The target was a type II toxin-antitoxin system RelE/ParE family toxin from Hyphomicrobiales.

Target sequence: MKRRSIIYAPAAGDDLDWIYDTIAQAGTPAIASGFEQSIRAFCEGLEYGAERGTLHSELRQGLRTIGFARRVTVAFTVEDRRVVILRIFYGGRDWEADFG

Starting antibody Fv, numbered sequentially along its heavy (H:) and light (L:) chains: VH: EVQLVQSGAEVKKPGESLKISCKGSGYTFTSYSIGWVRQMPGKGLEWMGIIDPANSDTRYSPSFQGQVTISADKSITTAYLQWSSLKASDTAMYYCARTDMLFWYDYWGQGTLVTVSS VL: DIVMTQTPLSSPVTLGQPASISCRSSQSLSDRFGFIFLSWLQQRPGQPPRLLIYDGWDRASGVPDRFSGSGAGTDFTLKISRVEAEDVGVYYCMQNLQAPHTFGGGTKVEIK

Predicted complex (target, then binder):
Amino acid sequence: MKRRSIIYAPAAGDDLDWIYDTIAQAGTPAIASGFEQSIRAFCEGLEYGAERGTLHSELRQGLRTIGFARRVTVAFTVEDRRVVILRIFYGGRDWEADFG
Amino acid sequence: EVQLVQSGAEVKKPGESLKISCKGSGYTFTSYSIGWVRQMPGKGLEWMGIIDPANSDTRYSPSFQGQVTISADKSITTAYLQWSSLKASDTAMYYCARTDMLFWYDYWGQGTLVTVSS
Amino acid sequence: DIVMTQTPLSSPVTLGQPASISCRSSQSLSDRFGFIFLSWLQQRPGQPPRLLIYDGWDRASGVPDRFSGSGAGTDFTLKISRVEAEDVGVYYCMQNLQAPHTFGGGTKVEIK
Repeated sequence: MKRRSIIYAPAAGDDLDWIYDTIAQAGTPAIASGFEQSIRAFCEGLEYGAERGTLHSELRQGLRTIGFARRVTVAFTVEDRRVVILRIFYGGRDWEADFG
Repeated sequence: EVQLVQSGAEVKKPGESLKISCKGSGYTFTSYSIGWVRQMPGKGLEWMGIIDPANSDTRYSPSFQGQVTISADKSITTAYLQWSSLKASDTAMYYCARTDMLFWYDYWGQGTLVTVSS
Repeated sequence: DIVMTQTPLSSPVTLGQPASISCRSSQSLSDRFGFIFLSWLQQRPGQPPRLLIYDGWDRASGVPDRFSGSGAGTDFTLKISRVEAEDVGVYYCMQNLQAPHTFGGGTKVEIK
């Protein structure tokens, strides 16, 4: 099984920061940290078998999305040696608008 | 099946202490938070606070900070709400409710009626 | 604290007719991803609250499709398309955007 590096685009980093702040506001910093860690662990799991989720080439060439924890949509692309995490959407209603 | 079973009704006098319980079953207790909600007689719902039972991290509504203690014992899958000195104004129904990290309160206990009177 | 204002206080309805309940928040409950930090609870007489609608619009498991949520931003509505006898009770909106989580004052639905 081919191993790929996981790369977070700047927008995905900003998405994670926002998710943390949102959950910390509603709950506690510990709950927010735990959820962020679970998202990161899920994304890191794409090192192997990355050609998963739903392909949306009509929106952007090679774009894939996969759901996590009912409320998170991870948008990513799979390259030969890396997986690029483009966005991490929390709540998930209109994520398609961000791609065009 | 997911259940939250609360301790029975309490009749107390002002100044007495009290600890009521909420036992969770049918799910992994440490994967969900427990919130406490007060309902005064004939009134609406008031959020009191929340606990993450995995690490006992808590957050209180400002209205209840210092008035109650929320705690959990994960070894027996039980959350607690306690007062060191009850007041007549603490007379109410108290609910526990389970929530995930998205804070939807999807399962509720049956309630514990606390009556505080001379 | 986010203030939740709910109207009407009481909604007497004829069996089989629709009911509509309004909830307004003091600040937006919508995020940049379209998530709506608003839920609806039902409390039947003598019973604990029960989750009906979450994320503004989504029905909780086991909730009949005659219940629907709508709205975004600061204005939200719960609709019951055809009220049944079992729908009698008090309905609360609740925000989970920030602690303290806060509730509307409740709307009593009753059969006239």

All structures and outcomes described here were computed, and none rests on a binding measurement.

## Trial 1: L:D31G

With L:D31G in CDR-L1, the design ranked far better than the start and became the best design so far. The starting antibody could not be placed reliably on the target, so the contacts of L:Asp31 were unknown, and the new glycine only grazed target Trp18. Removing a charged side chain or freeing the backbone may have helped the loop settle, but the contacts did not establish a cause.

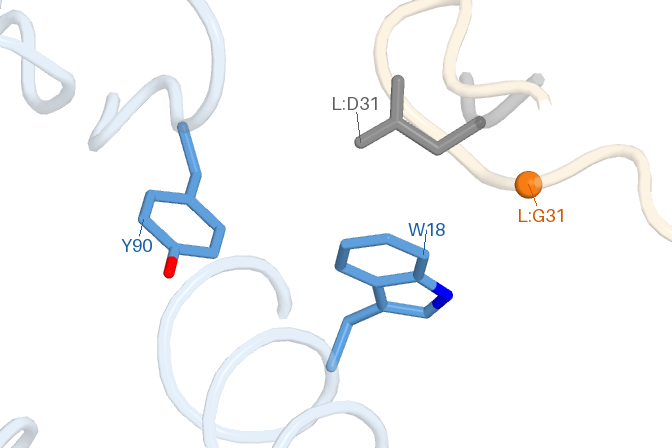
The L:D31G site with target Trp18 and Tyr90, with the old side chain in gray, the new residue in orange and target residues in blue. The close-ups each come from a single predicted structure, whose polar contacts are dashed; a bond that most other predictions lack is treated as absent in the text.

## Trial 2: L:R32K

The CDR-L1 substitution L:R32K left predicted affinity about the same and was not kept. Like arginine, lysine formed a salt bridge with target Asp15, lay against Trp18 and sat near the similarly charged Arg87. It lacked the arginine's hydrogen bond to the backbone of target Asp14, which therefore appeared dispensable.

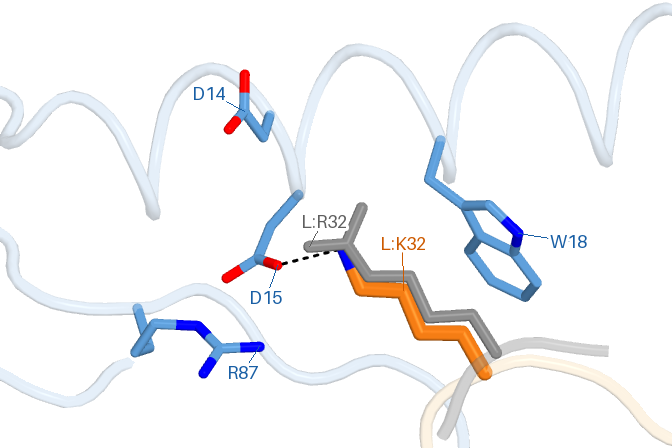
L:R32K beside target Asp14, Asp15, Trp18 and Arg87.

## Trial 3: H:D52M + L:D58E

Combining H:D52M + L:D58E, in CDR-H2 and CDR-L2, made no clear difference to the ranking, and neither was retained. Methionine rested against target Ile31, as aspartate had. The longer glutamate gave up the salt bridge from L:Asp58 to target Arg93, and L:Asp55 also lost its packing there. The effects may have been small or may have cancelled.

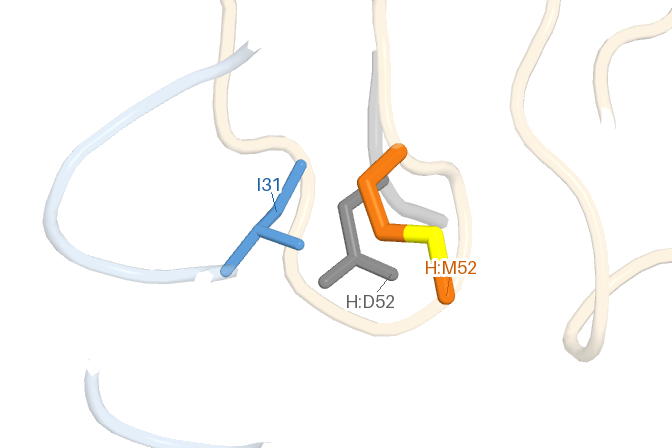
H:D52M next to target Ile31.

## Trial 4: H:L102F

Predicted affinity increased with H:L102F in CDR-H3, and the substitution was carried forward. Both side chains packed against target Arg71 and Tyr90, while elsewhere L:Phe33 lost contact with target Asp15 and L:Phe35 with Trp18. These changes did not explain the gain, although a flat aromatic ring plausibly fitted the arginine and tyrosine better than a branched leucine did.

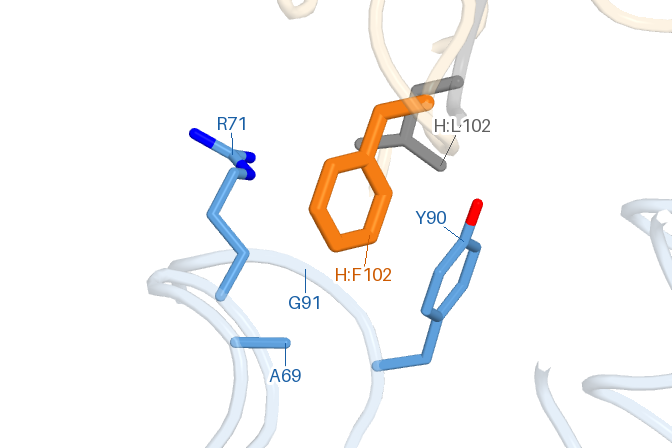
H:L102F among target Ala69, Arg71, Tyr90 and Gly91.

## Trial 5: L:A99I

The variant carrying L:A99I in CDR-L3 was expected to be a weaker binder and was set aside. Isoleucine preserved the main-chain hydrogen bond with target Gln25 and added packing against Ala26 and Gly27. However, H:Arg59 lost its hydrogen bonds to the backbone of target Ala24 and Gln25, suggesting that the added bulk disturbed a more valuable interaction.

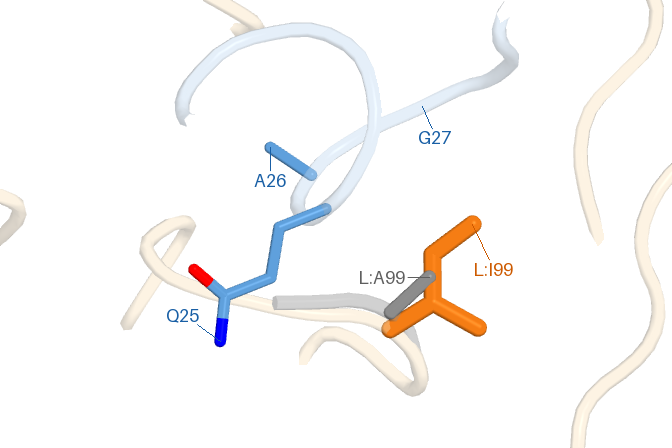
L:A99I alongside target Gln25, Ala26 and Gly27.

## Trial 6: L:R32S + L:H101L

The pair L:R32S + L:H101L ranked far worse than the best design so far and was discarded. In CDR-L1, serine still touched target Trp18 but could not replace the salt bridge to Asp15. In CDR-L3, leucine merely brushed target Ala26, whose backbone had formed a hydrogen bond with the histidine. Both polar losses probably mattered, though this trial could not apportion the cost.

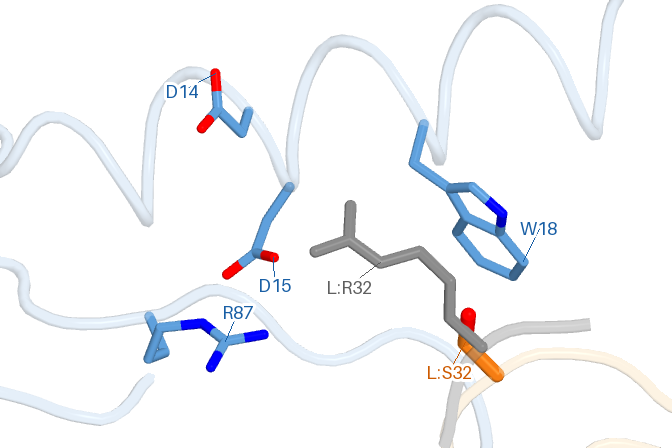
L:R32S with target Asp14, Asp15, Trp18 and Arg87.

## Trial 7: L:H101V

On its own, L:H101V was predicted to diminish binding, so histidine stayed. The short, nonpolar valine lost the hydrogen bond to the backbone of target Ala26 and made no persistent contact in its place. Neither valine nor leucine has a side chain able to form that bond, a likely liability of both variants.

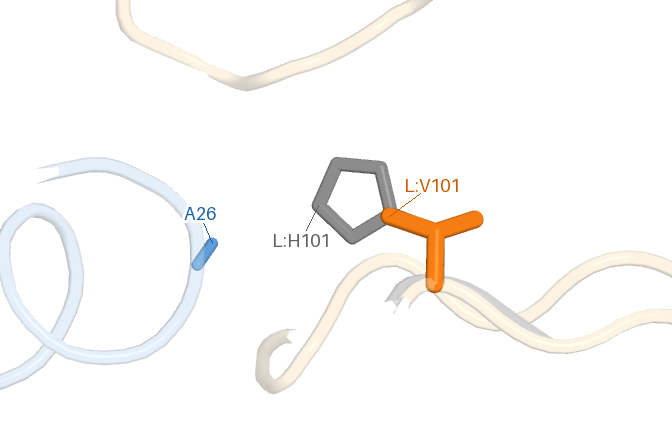
L:H101V near target Ala26.

## Trial 8: L:W57Q

The ranking was essentially unchanged by L:W57Q in CDR-L2, which was not adopted. Tryptophan had lain against target Arg93, whereas glutamine had no lasting contact with the target. Aromatic rings often pair favorably with arginine, but this pairing seemed to contribute little.

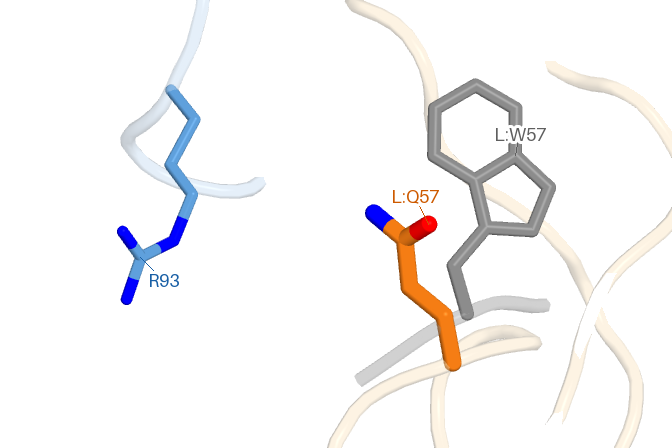
L:W57Q and target Arg93.

## Trial 9: H:D52W + L:I36K

A design with H:D52W + L:I36K ranked about level with the best design so far and did not replace it. Tryptophan in CDR-H2 met the same target residue as aspartate, Ile31. In CDR-L1, lysine brought a positive charge near target Arg93, which isoleucine had scarcely reached, and L:Trp57 lost its packing on that arginine. Any benefit from the larger ring could have been masked by repulsion.

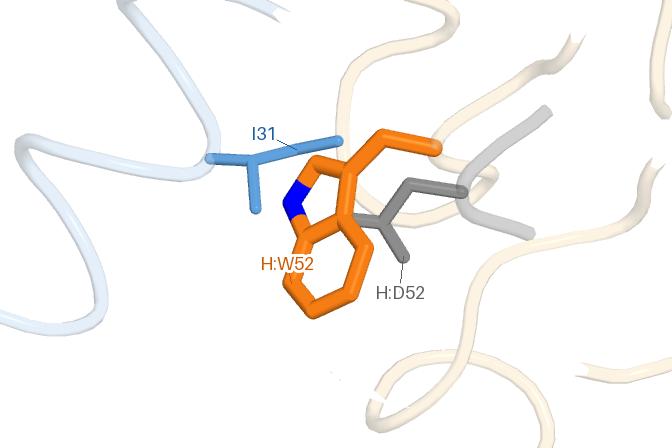
H:D52W beside target Ile31.

## Trial 10: H:F103M

H:F103M in CDR-H3 was inferior by the score, and phenylalanine was retained. The ring had covered target Ile23, Ala26 and Gly27 at the end of a helix. Methionine kept the alanine and glycine contacts but reached Ile31 instead of Ile23. Since both side chains are hydrophobic, the difference probably reflected shape, with the rigid ring better suited to this surface.

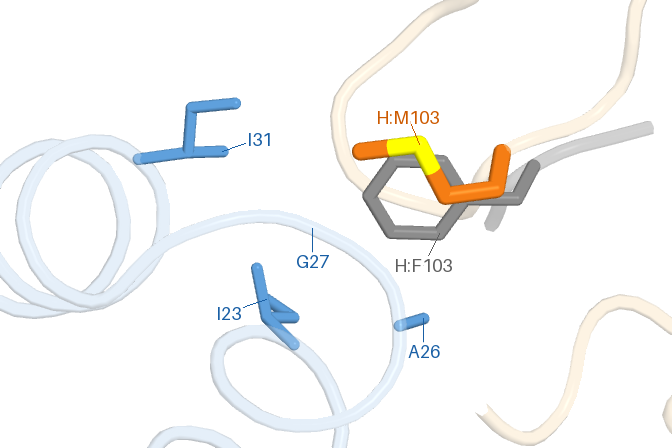
H:F103M among target Ile23, Ala26, Gly27 and Ile31.

## Trial 11: H:W104Q

Predicted affinity held roughly steady with H:W104Q, also in CDR-H3, and the substitution was not kept. Tryptophan and glutamine each made only marginal contact with target Arg71. Such a peripheral role would explain why a large aromatic residue could give way to a smaller polar one.

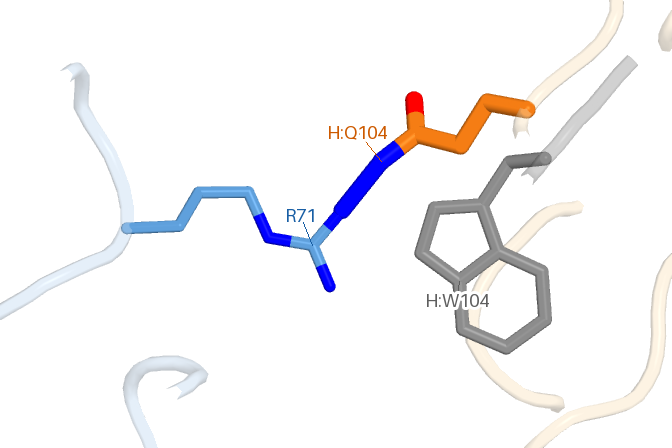
H:W104Q near target Arg71.

## Trial 12: H:Y32A

The CDR-H1 variant H:Y32A ranked about the same as the best design so far, which remained in place. Neither tyrosine nor alanine engaged the target consistently, so removing the ring apparently took nothing from the interface.

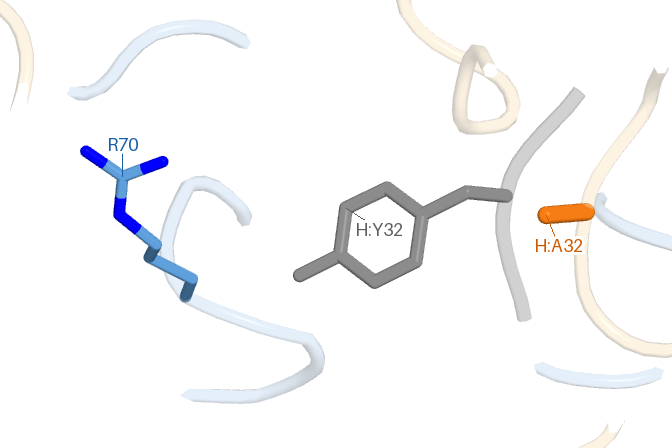
H:Y32A shown with target Arg70.

## Trial 13: L:F33D

L:F33D in CDR-L1 was neither clearly superior nor inferior by the score, and it was not carried forward. Phenylalanine had packed against target Phe89. Aspartate kept that contact, added Gly92 and Trp95, and formed main-chain hydrogen bonds with Arg93 and Asp94. It also placed a negative charge near target Asp98, which may have offset those additions.

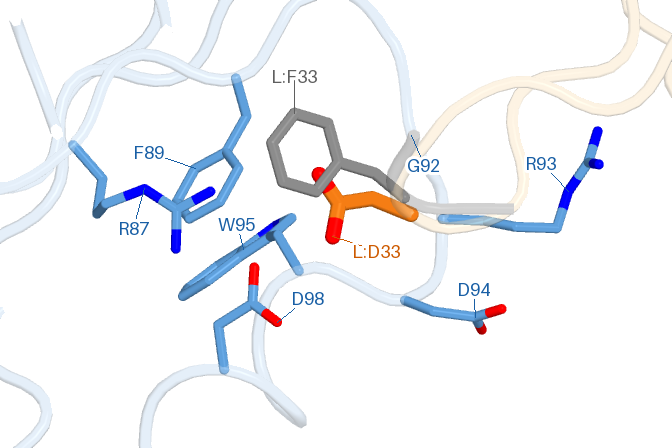
L:F33D with target Arg87, Phe89, Gly92, Arg93, Asp94, Trp95 and Asp98.

## Trial 14: L:R32I

Predicted affinity decreased with L:R32I, so arginine remained in CDR-L1. Isoleucine maintained packing against target Trp18 but lost the salt bridge to Asp15. Together with the tolerated lysine and the poor result of the serine-containing pair, this suggested that a positive charge was valuable here despite the nearby target Arg87.

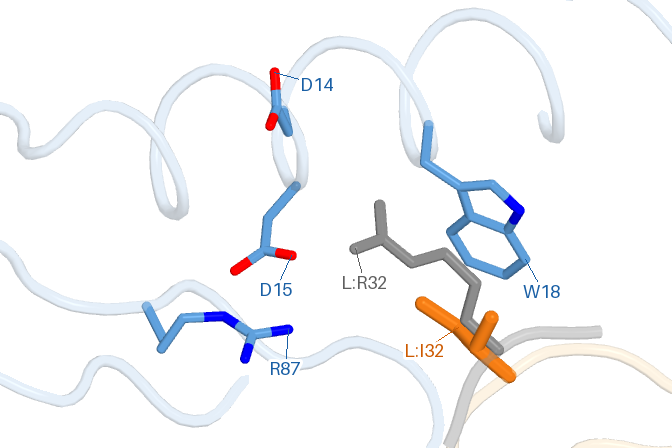
L:R32I next to target Asp14, Asp15, Trp18 and Arg87.

## Trial 15: L:F35L

L:F35L in CDR-L1 was predicted to boost binding and became part of the best design so far. Where phenylalanine had rested on target Gly91, leucine reached Trp18 and Tyr90 as well, and L:Phe33 regained contact with target Asp15. The smaller, branched side chain seemed to fit more readily against the target's aromatic residues.

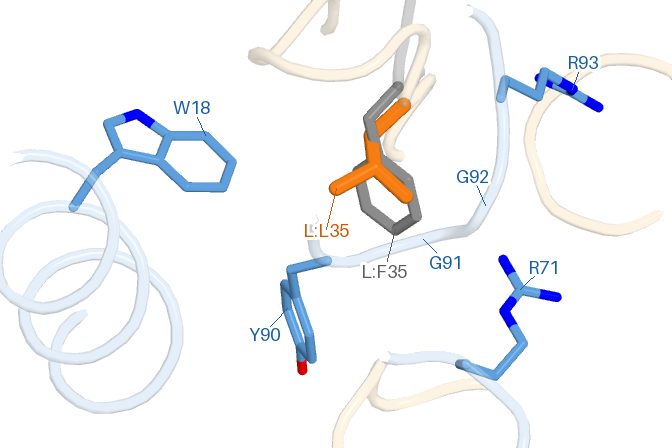
L:F35L among target Trp18, Arg71, Tyr90, Gly91, Gly92 and Arg93.

## Trial 16: H:S33L + L:F37K

With H:S33L + L:F37K, the design was expected to be a stronger binder, and both substitutions were kept. In CDR-H1, leucine packed against target Ile31, which serine had only skimmed. In CDR-L1, lysine exchanged the phenylalanine's packing on target Trp18 and Thr22 for a hydrogen bond to Tyr90.

Other contacts shifted too. H:Phe102 gained target Val72, while L:Phe33 left Asp15, Trp18 and Tyr90 for packing and a main-chain hydrogen bond with Asp94. The gain could have come from the hydrophobic contact, the polar bond or this rearrangement, and neither substitution could be credited alone.

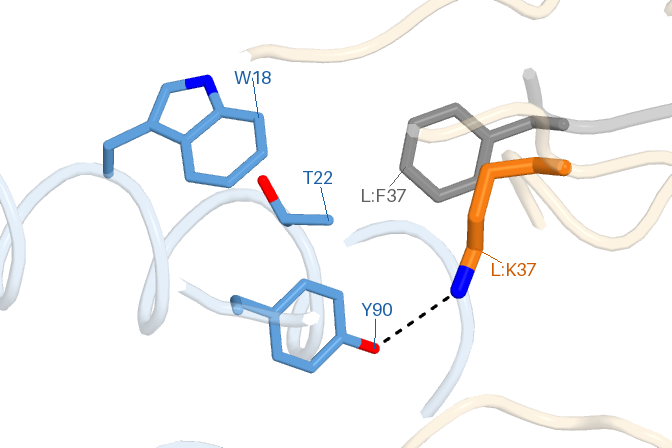
L:F37K with target Trp18, Thr22 and Tyr90.

## Trial 17: H:F102L

Restoring leucine in CDR-H3 through H:F102L ranked worse, and phenylalanine stayed. Leucine still met target Arg71, Tyr90 and Gly91 but no longer reached Val72. L:Phe33 shifted from target Asp94 and Trp95 to Trp18 and Tyr90, losing its main-chain bond to Asp94, while L:Asp55 gained packing on Arg93. Phenylalanine had thus outranked leucine in two backgrounds, consistent with the ring filling this site better.

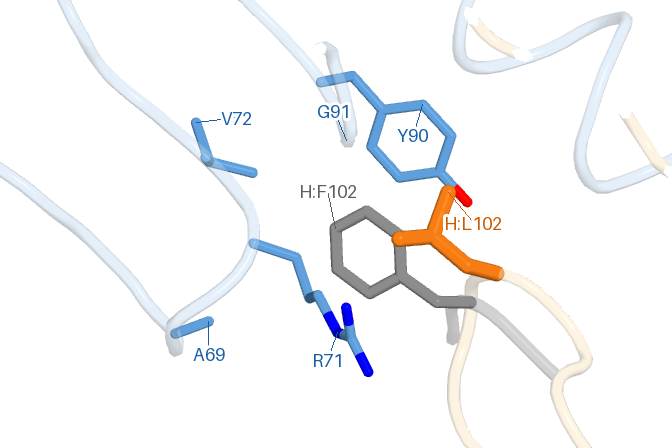
H:F102L among target Ala69, Arg71, Val72, Tyr90 and Gly91.

## The final design and the target's preferences

The best design overall carried H:S33L + H:L102F + L:D31G + L:F35L + L:F37K. It ranked far better than the start, and its interface was predicted with confidence.

Final sequence: VH: EVQLVQSGAEVKKPGESLKISCKGSGYTFTSYLIGWVRQMPGKGLEWMGIIDPANSDTRYSPSFQGQVTISADKSITTAYLQWSSLKASDTAMYYCARTDMFFWYDYWGQGTLVTVSS VL: DIVMTQTPLSSPVTLGQPASISCRSSQSLSGRFGLIKLSWLQQRPGQPPRLLIYDGWDRASGVPDRFSGSGAGTDFTLKISRVEAEDVGVYYCMQNLQAPHTFGGGTKVEIK

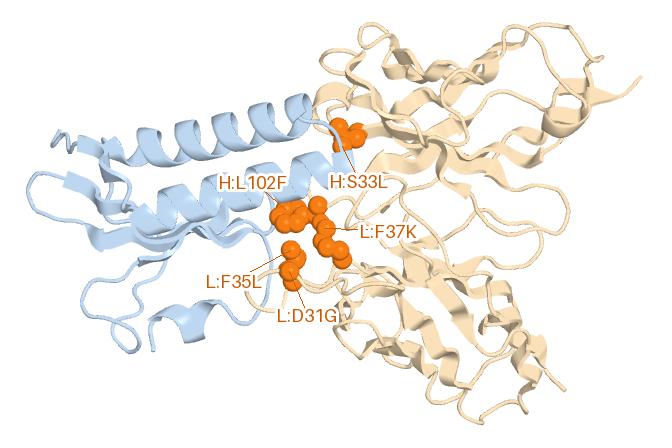
The whole final complex, with the target in pale blue, the binder in pale orange and side chains that differ from the start as orange spheres.

The predictions favored a hydrophobic CDR-H3, with aromatic rings at H:102, against target Arg71, Val72, Tyr90 and Gly91, and at H:103, against Ile23, Ala26 and Gly27. In CDR-L1 they favored glycine at L:31, a positive side chain at L:32 for target Asp15, and leucine at L:35. Leucine at H:33 and lysine at L:37 were favored as a pair. Along the target backbone from Ala24 to Gly27, the preferred arrangement was a small residue at L:99 and a hydrogen-bonding histidine at L:101, with the bonds from H:Arg59 intact.

The modelled interface also set acidic residues against the target's arginines, with H:Asp100 and H:Asp106 at Arg70, and L:Asp55 and L:Asp58 at Arg71 and Arg93. H:Met101 packed against target Ile31 and Phe35. None of these binder residues was varied alone, so their individual value remained uncertain.

The predictions argued against aspartate at L:31, an uncharged residue at L:32, added bulk at L:99, aliphatic residues at L:101 and loss of either CDR-H3 phenylalanine. They were largely indifferent to the substitutions tried at H:32, H:104, L:33 and L:57, and to the pairs involving H:52.